# Fitting a minibinder to a Pseudomonas DUF5064 protein

A site that mixes oily side chains with charged ones poses a chemical problem: a binder has to cover nonpolar surface while leaving polar groups with water or a partner. The DUF5064 domain-containing protein from Pseudomonas presented such a site across its strands and helices.

Target sequence: MFEPGHLHRAFSGVPGTPTGHVDVFYEVHHDAAEGTLMHFKVTGNLDGKDFTEEFDMHRDTAFNFASLIAKAVVKQGLPSAVSPIMRNHKEYDAMFEDIRKKLDAKSGEAVNLTNLEKDGL

Starting minibinder, 71 residues: MTIEELEKVAENFGRNNPHLKDGVVDMKDFMRFVYEEGLVSRKTARKMLVLFILLFNPGSEEAKILLKAGN

Modelled complex:
Amino acid sequence: MFEPGHLHRAFSGVPGTPTGHVDVFYEVHHDAAEGTLMHFKVTGNLDGKDFTEEFDMHRDTAFNFASLIAKAVVKQGLPSAVSPIMRNHKEYDAMFEDIRKKLDAKSGEAVNLTNLEKDGL
Amino acid sequence: MTIEELEKVAENFGRNNPHLKDGVVDMKDFMRFVYEEGLVSRKTARKMLVLFILLFNPGSEEAKILLKAGN
Repeated sequence: MFEPGHLHRAFSGVPGTPTGHVDVFYEVHHDAAEGTLMHFKVTGNLDGKDFTEEFDMHRDTAFNFASLIAKAVVKQGLPSAVSPIMRNHKEYDAMFEDIRKKLDAKSGEAVNLTNLEKDGL
Repeated sequence: MTIEELEKVAENFGRNNPHLKDGVVDMKDFMRFVYEEGLVSRKTARKMLVLFILLFNPGSEEAKILLKAGN
């Protein structure tokens, strides 16, 4: 299940699959010192074991992360019905597109290659 | 976990999920991305790897190892 800002996966514990769930929450944060960040919270339960992970990615890192996964999927060219592990492909695509939209909408500016080279030292 | 230990977990994940090997997800490139693009600590690198692995195979041994290790 996907909605903007939140990906949820539930697992029923069929053989080879854990029982439980995973939730990925993400939102844009603005920091006076660090600029635009994406905050991730990954929480869930797998086979009775709770977990929570939180971290930030700088805007460019988060954008490149979402683009890396989308590029990898396009390179395969396989429909989600062909790959058992890629069955949630459409929801993953939706999440990564939403991440890029949120980061791109907040920037509102064209990428300046000269500035990227200078900042990417 | 050390950076070297995280790299071993990522390499094992790629090896144990061969259906990803044909260029969709190269775990060496992912770890390079984590270090070079993210300018990240060991703690953040682990969390990014956890997110990646949970998206593609939450039932993997690598997921169990990383979540058990904690911070």

Initially, the binder's second helix lay against a target helix, while its third reached across the strands. All structures and binding effects described here were computed, and none was measured. Each trial edited the best design so far, called the parent.

## 1. F33Y, K47Q and F56M

Together, F33Y, K47Q and F56M were predicted to strengthen binding greatly, and all were carried forward. The binder shifted, and its Y33 abandoned phenylalanine's contacts around target F65. In the third helix, Q47 added a hydrogen bond to target E53, while flexible M56 met target A72 and V73, where F56 had touched I69. Better overall seating may explain the gain, but no single edit could be credited.

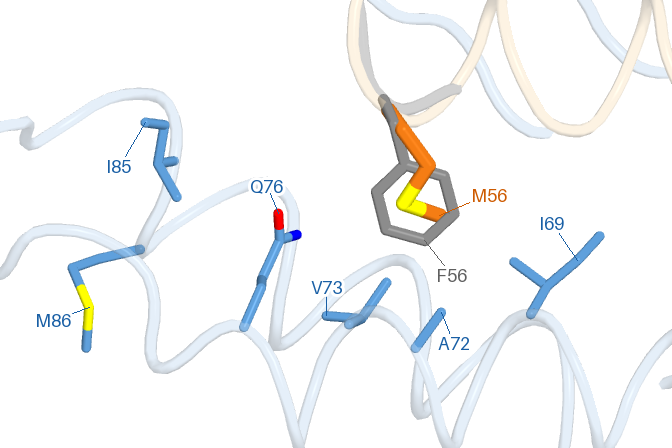
F56M is shown with the old side chain gray, the new one orange, and target residues including I69, A72 and V73 blue. Throughout, dashed lines are the polar contacts of just the one model drawn; the text goes by what most predictions agree on, which may be fewer bonds.

## 2. P58R

P58R was predicted to weaken binding sharply. The loop proline had nestled against target F11, P18 and L46, and the variant could not be placed reliably. A flexible, charged arginine probably suited this nonpolar patch less than a compact ring.

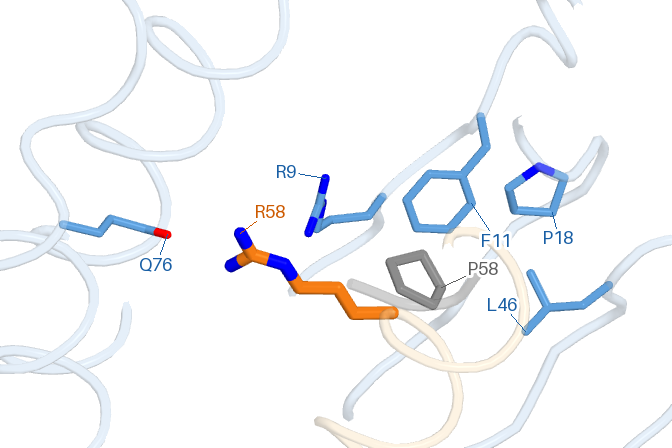
P58R is overlaid on the parent's pose near target F11, P18 and L46.

## 3. M56E

A large predicted weakening followed M56E. Methionine had covered target A72 and V73, whereas glutamate only grazed target R9, M86 and Y92 in a shifted pose. The cost of burying a carboxylate against nonpolar side chains may have displaced the binder.

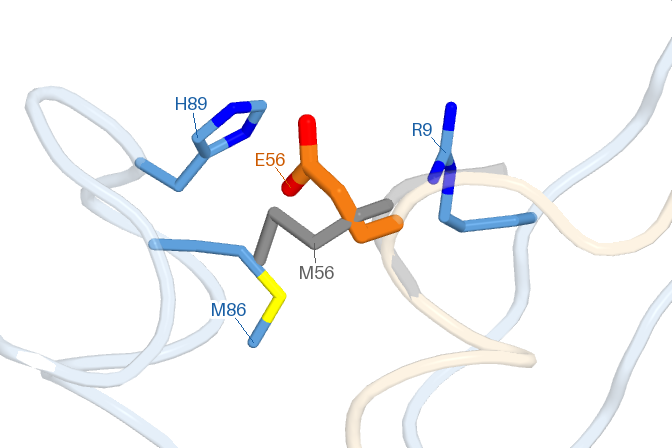
M56E appears near target R9, M86 and H89, with the parent overlaid on the new pose.

## 4. Q47K

Restoring lysine with Q47K was predicted to strengthen binding, giving a new parent. Both side chains touched target F55 and hydrogen-bonded to the backbone of target E54. Lysine gave up glutamine's hydrogen bond to target E53, but its positive charge plausibly complemented this acidic strand better.

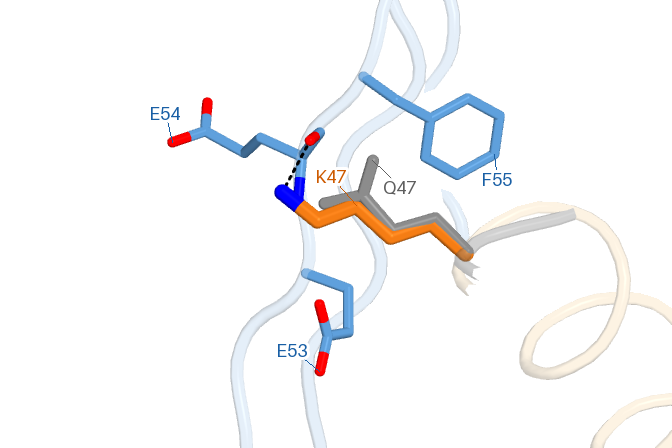
Q47K is shown beside target E53, E54 and F55.

## 5. L39R

The loop edit L39R greatly weakened predicted binding. Leucine had only brushed target T61, while arginine hydrogen-bonded to target H58 and reached L116 and E117. However, the pose moved, separating binder M27 from target F65 and binder F30 from target N64. The new contacts apparently did not repay that disturbance.

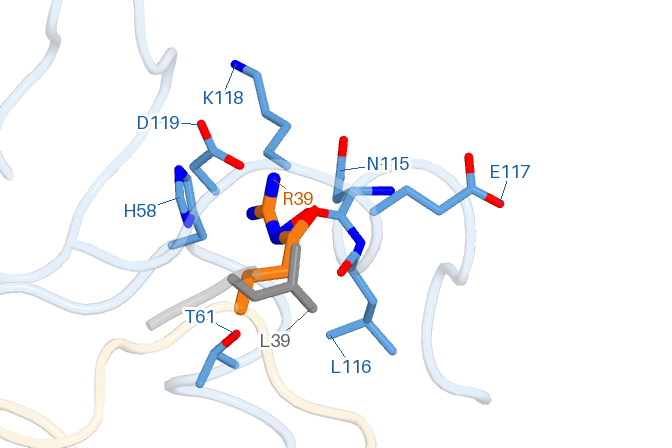
L39R is shown with target H58, T61, L116 and E117.

## 6. L55V and L67I

Pairing L55V with L67I was predicted to weaken binding severely. Binder L55 had touched target I69 and Y92, its backbone hydrogen-bonding to R9 and Y92, while L67 in the fourth helix met target F51. No dependable pose emerged. Both replacements branch closer to the backbone and might fit differently, but this trial could not separate them.

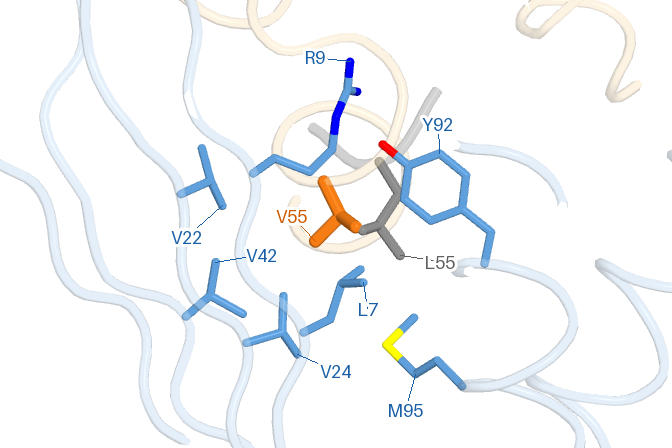
L55V is shown among target L7, R9, Y92 and M95.

## 7. L39I

L39I was predicted to weaken binding. Isoleucine skimmed target H58 and T61, much as leucine had skimmed T61, and binder D26 gained a salt bridge to target K71. These contacts did not explain the decline.

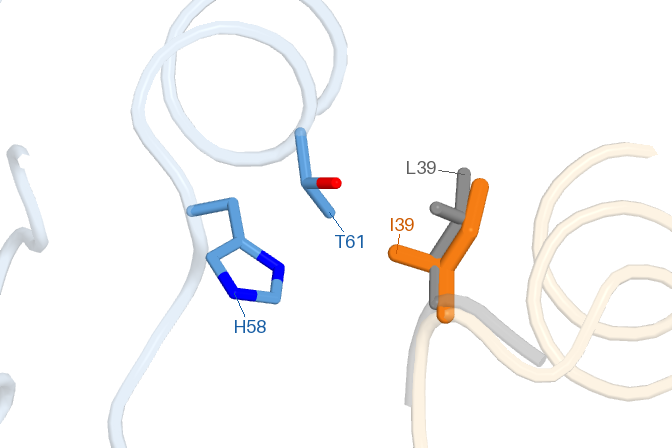
L39I appears beside target H58 and T61.

## 8. G23S and M31I

G23S and M31I together strengthened predicted binding, and both entered the parent. Serine rested against target A72, which glycine had scarcely reached, while binder position 31 made no lasting contact before or after. Binder D26 paired with target K71, and binder M56 lost target I69 and V73. Replacing glycine may have steadied the second helix and filled a gap, although neither edit was tested alone.

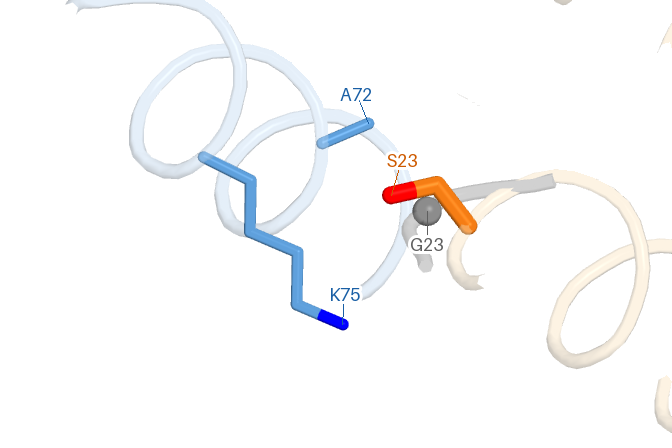
G23S is shown near target A72 and K75.

## 9. Y33E

Y33E left predicted binding essentially unchanged and was not kept. Neither side chain held a persistent target contact, which probably made the charge tolerable. The backbone hydrogen bond from binder L55 to target R9 disappeared without evident cost.

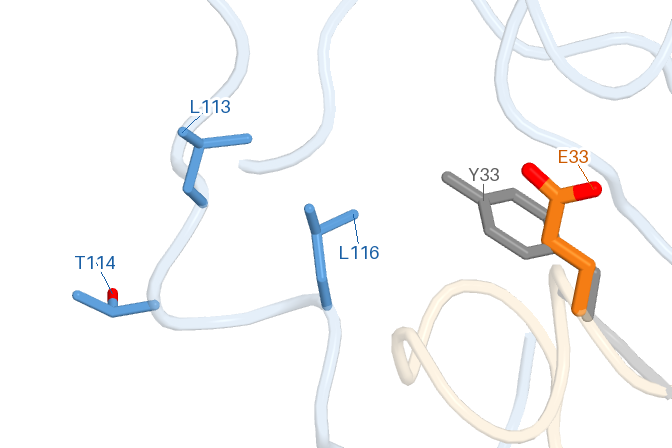
Y33E appears with target L113, T114 and L116.

## 10. L51E, L55A and L67I

Combining L51E, L55A and L67I was predicted to weaken binding greatly. Binder L51 had sat among target V24, V42, F55 and F65, and the variant found no trustworthy placement. Charge in that oily pocket, or lost bulk beside target I69 and Y92, could have been responsible. The share of L67I, near target F51, remained unresolved.

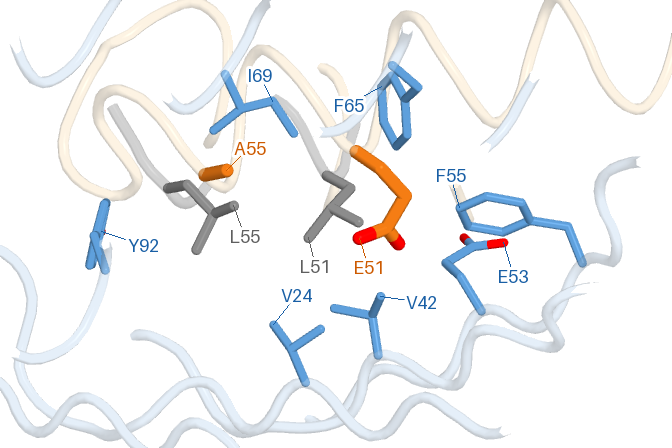
L55A and L51E are overlaid on the parent's pose near target V24, F55, F65 and Y92.

## 11. D26T, R46L and L54R

Predicted binding became far weaker with D26T, R46L and L54R. The first two edits removed salt bridges to target K71 and E53, respectively, although threonine found target L68. Binder R54 kept leucine's contact with target F51 and added target L46. Lost charge pairing and a new charge on nonpolar surface may both have contributed.

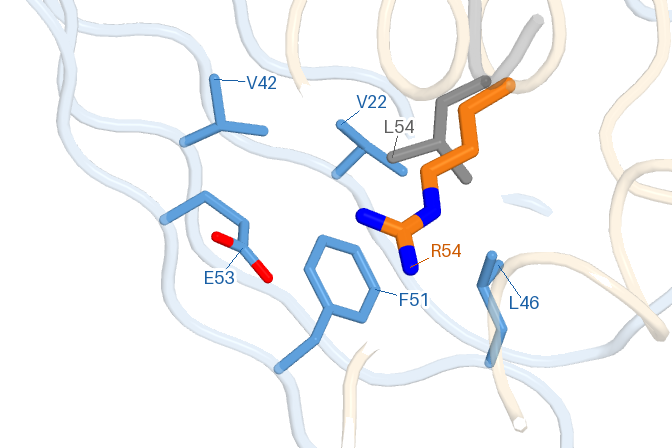
L54R is shown near target L46, F51 and E53.

## 12. H19Q

H19Q made no appreciable difference to predicted binding, so the parent stayed. Both residues merely grazed target Q76. Binder D26 lost its salt bridge to target K71, suggesting that this pair contributed little.

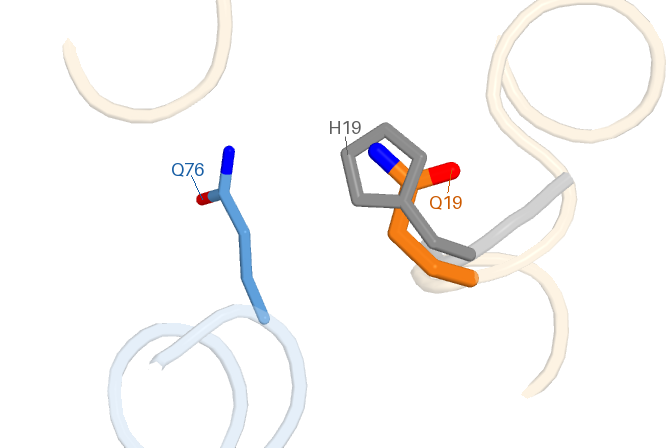
H19Q appears beside target Q76.

## 13. F30R, R46I and P58A

F30R, R46I and P58A were jointly predicted to weaken binding. Binder F30 had covered target T61, N64, F65 and L68; arginine lost T61 and F65 but hydrogen-bonded to N64 and the backbone of target D119. Binder I46 could not pair with target E53, and A58 retained only target F11. The new polar contacts seemingly failed to offset these combined losses.

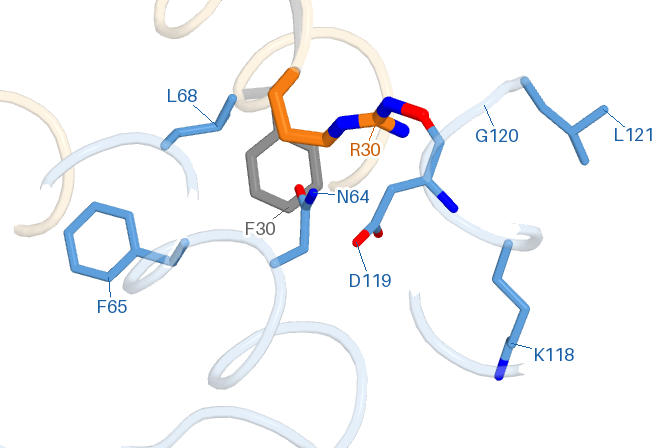
F30R is shown with target N64, F65, L68 and D119.

## 14. R46E and L55R

R46E with L55R was predicted to weaken binding substantially. Binder E46 lost the salt bridge to target E53, which it might repel. Binder R55 still touched target I69 and Y92, reached F96 and paired with D93, but the pose shifted and its backbone hydrogen bonds vanished. Either edit could have unseated the third helix.

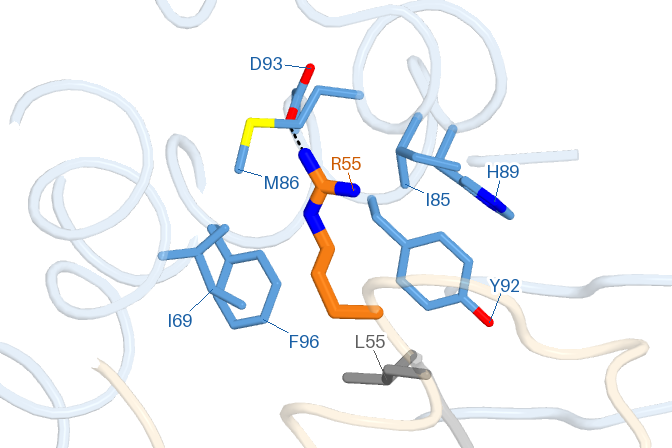
L55R is shown among target I69, Y92, D93 and F96.

## 15. R46K

Predicted binding held about level with R46K, which was not adopted. Lysine preserved arginine's salt bridge to target E53, suggesting that either positive side chain could serve here.

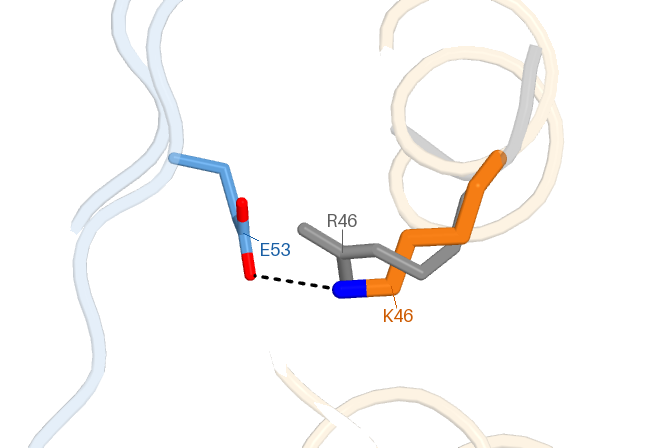
R46K appears beside target E53.

## 16. L51F

L51F was predicted to leave binding much the same, and leucine stayed. The ring kept contact with target V24, V42, F55 and F65 and added F40 and I69, while some contacts elsewhere lapsed. The pocket apparently accepted extra nonpolar bulk without rewarding it.

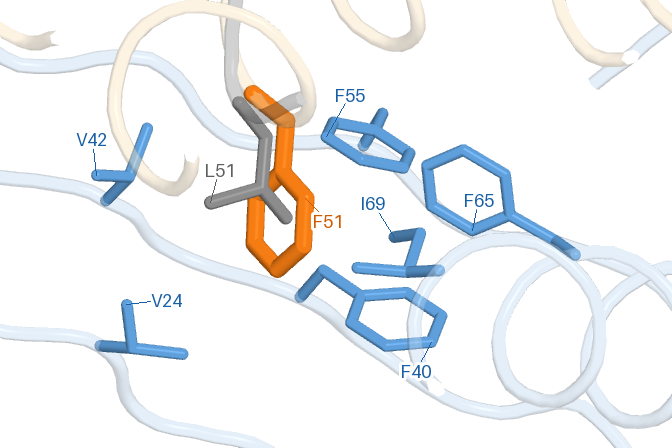
L51F is shown among target V24, F40, V42, F55, F65 and I69.

## 17. L67I

Alone, L67I had little effect on predicted binding and was not retained. Isoleucine kept target F51 but lost target E53. Although the parent had since changed, this tolerance pointed to L55V as the likely problem in trial 6. It similarly implicated L51E, L55A or both in trial 10.

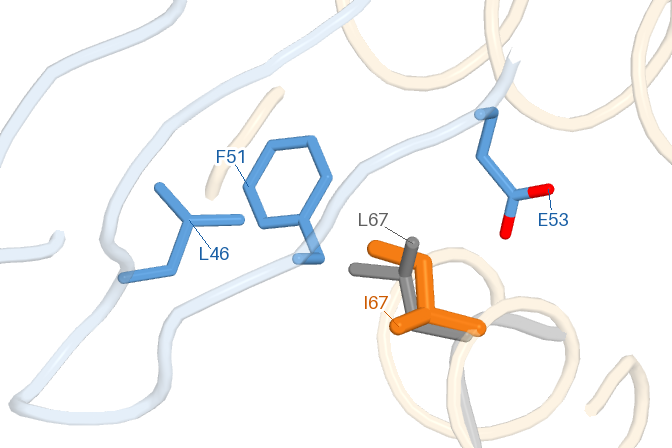
L67I appears near target L46, F51 and E53.

## 18. H19D

With H19D, predicted binding was about the same, and the parent remained. Aspartate lost histidine's glancing contact with target Q76, consistent with a peripheral position.

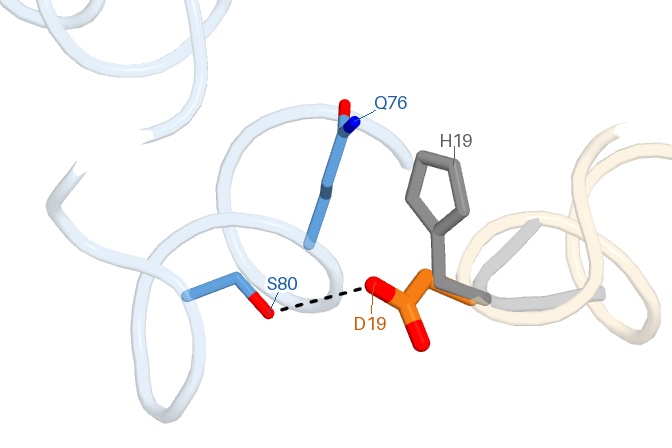
H19D is shown near target Q76 and S80.

## What this target wants from a binder

The best design came from trial 8. It carried G23S, M31I, F33Y and F56M and was predicted to bind far more strongly than the start, with a confidently modelled interface.

Final sequence: MTIEELEKVAENFGRNNPHLKDSVVDMKDFIRYVYEEGLVSRKTARKMLVLFILLMNPGSEEAKILLKAGN

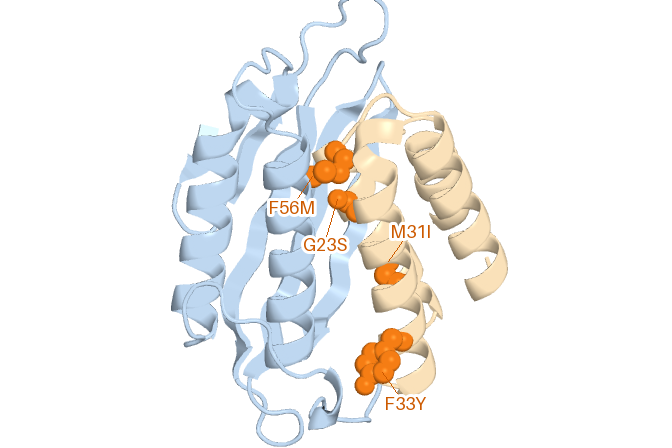
The final complex is shown with the target pale blue, the binder pale orange, and side chains that differ from the start as orange spheres.

The predictions favored a nonpolar core on the binder's third helix: leucine or phenylalanine at 51 against target V24, V42, F55 and F65, leucine at 55 against target I69 and Y92, and methionine over glutamate at 56. In the binder's loops, they favored proline at 58 and leucine at 39. Support for binder F30, L54 and S23 was less direct, coming from combined edits.

Beside the target's acidic strand, the predictions favored positive charge, with lysine at binder position 47 and arginine or lysine at 46, although that charge at 46 was never removed alone. Binder positions 19, 33 and 67 tolerated the single edits tried.

The predictions disfavored charge against nonpolar patches and, probably, shorter side chains at binder position 55. They also disfavored variants that gained a hydrogen bond or salt bridge while giving up established packing, unless the binder as a whole found a better fit.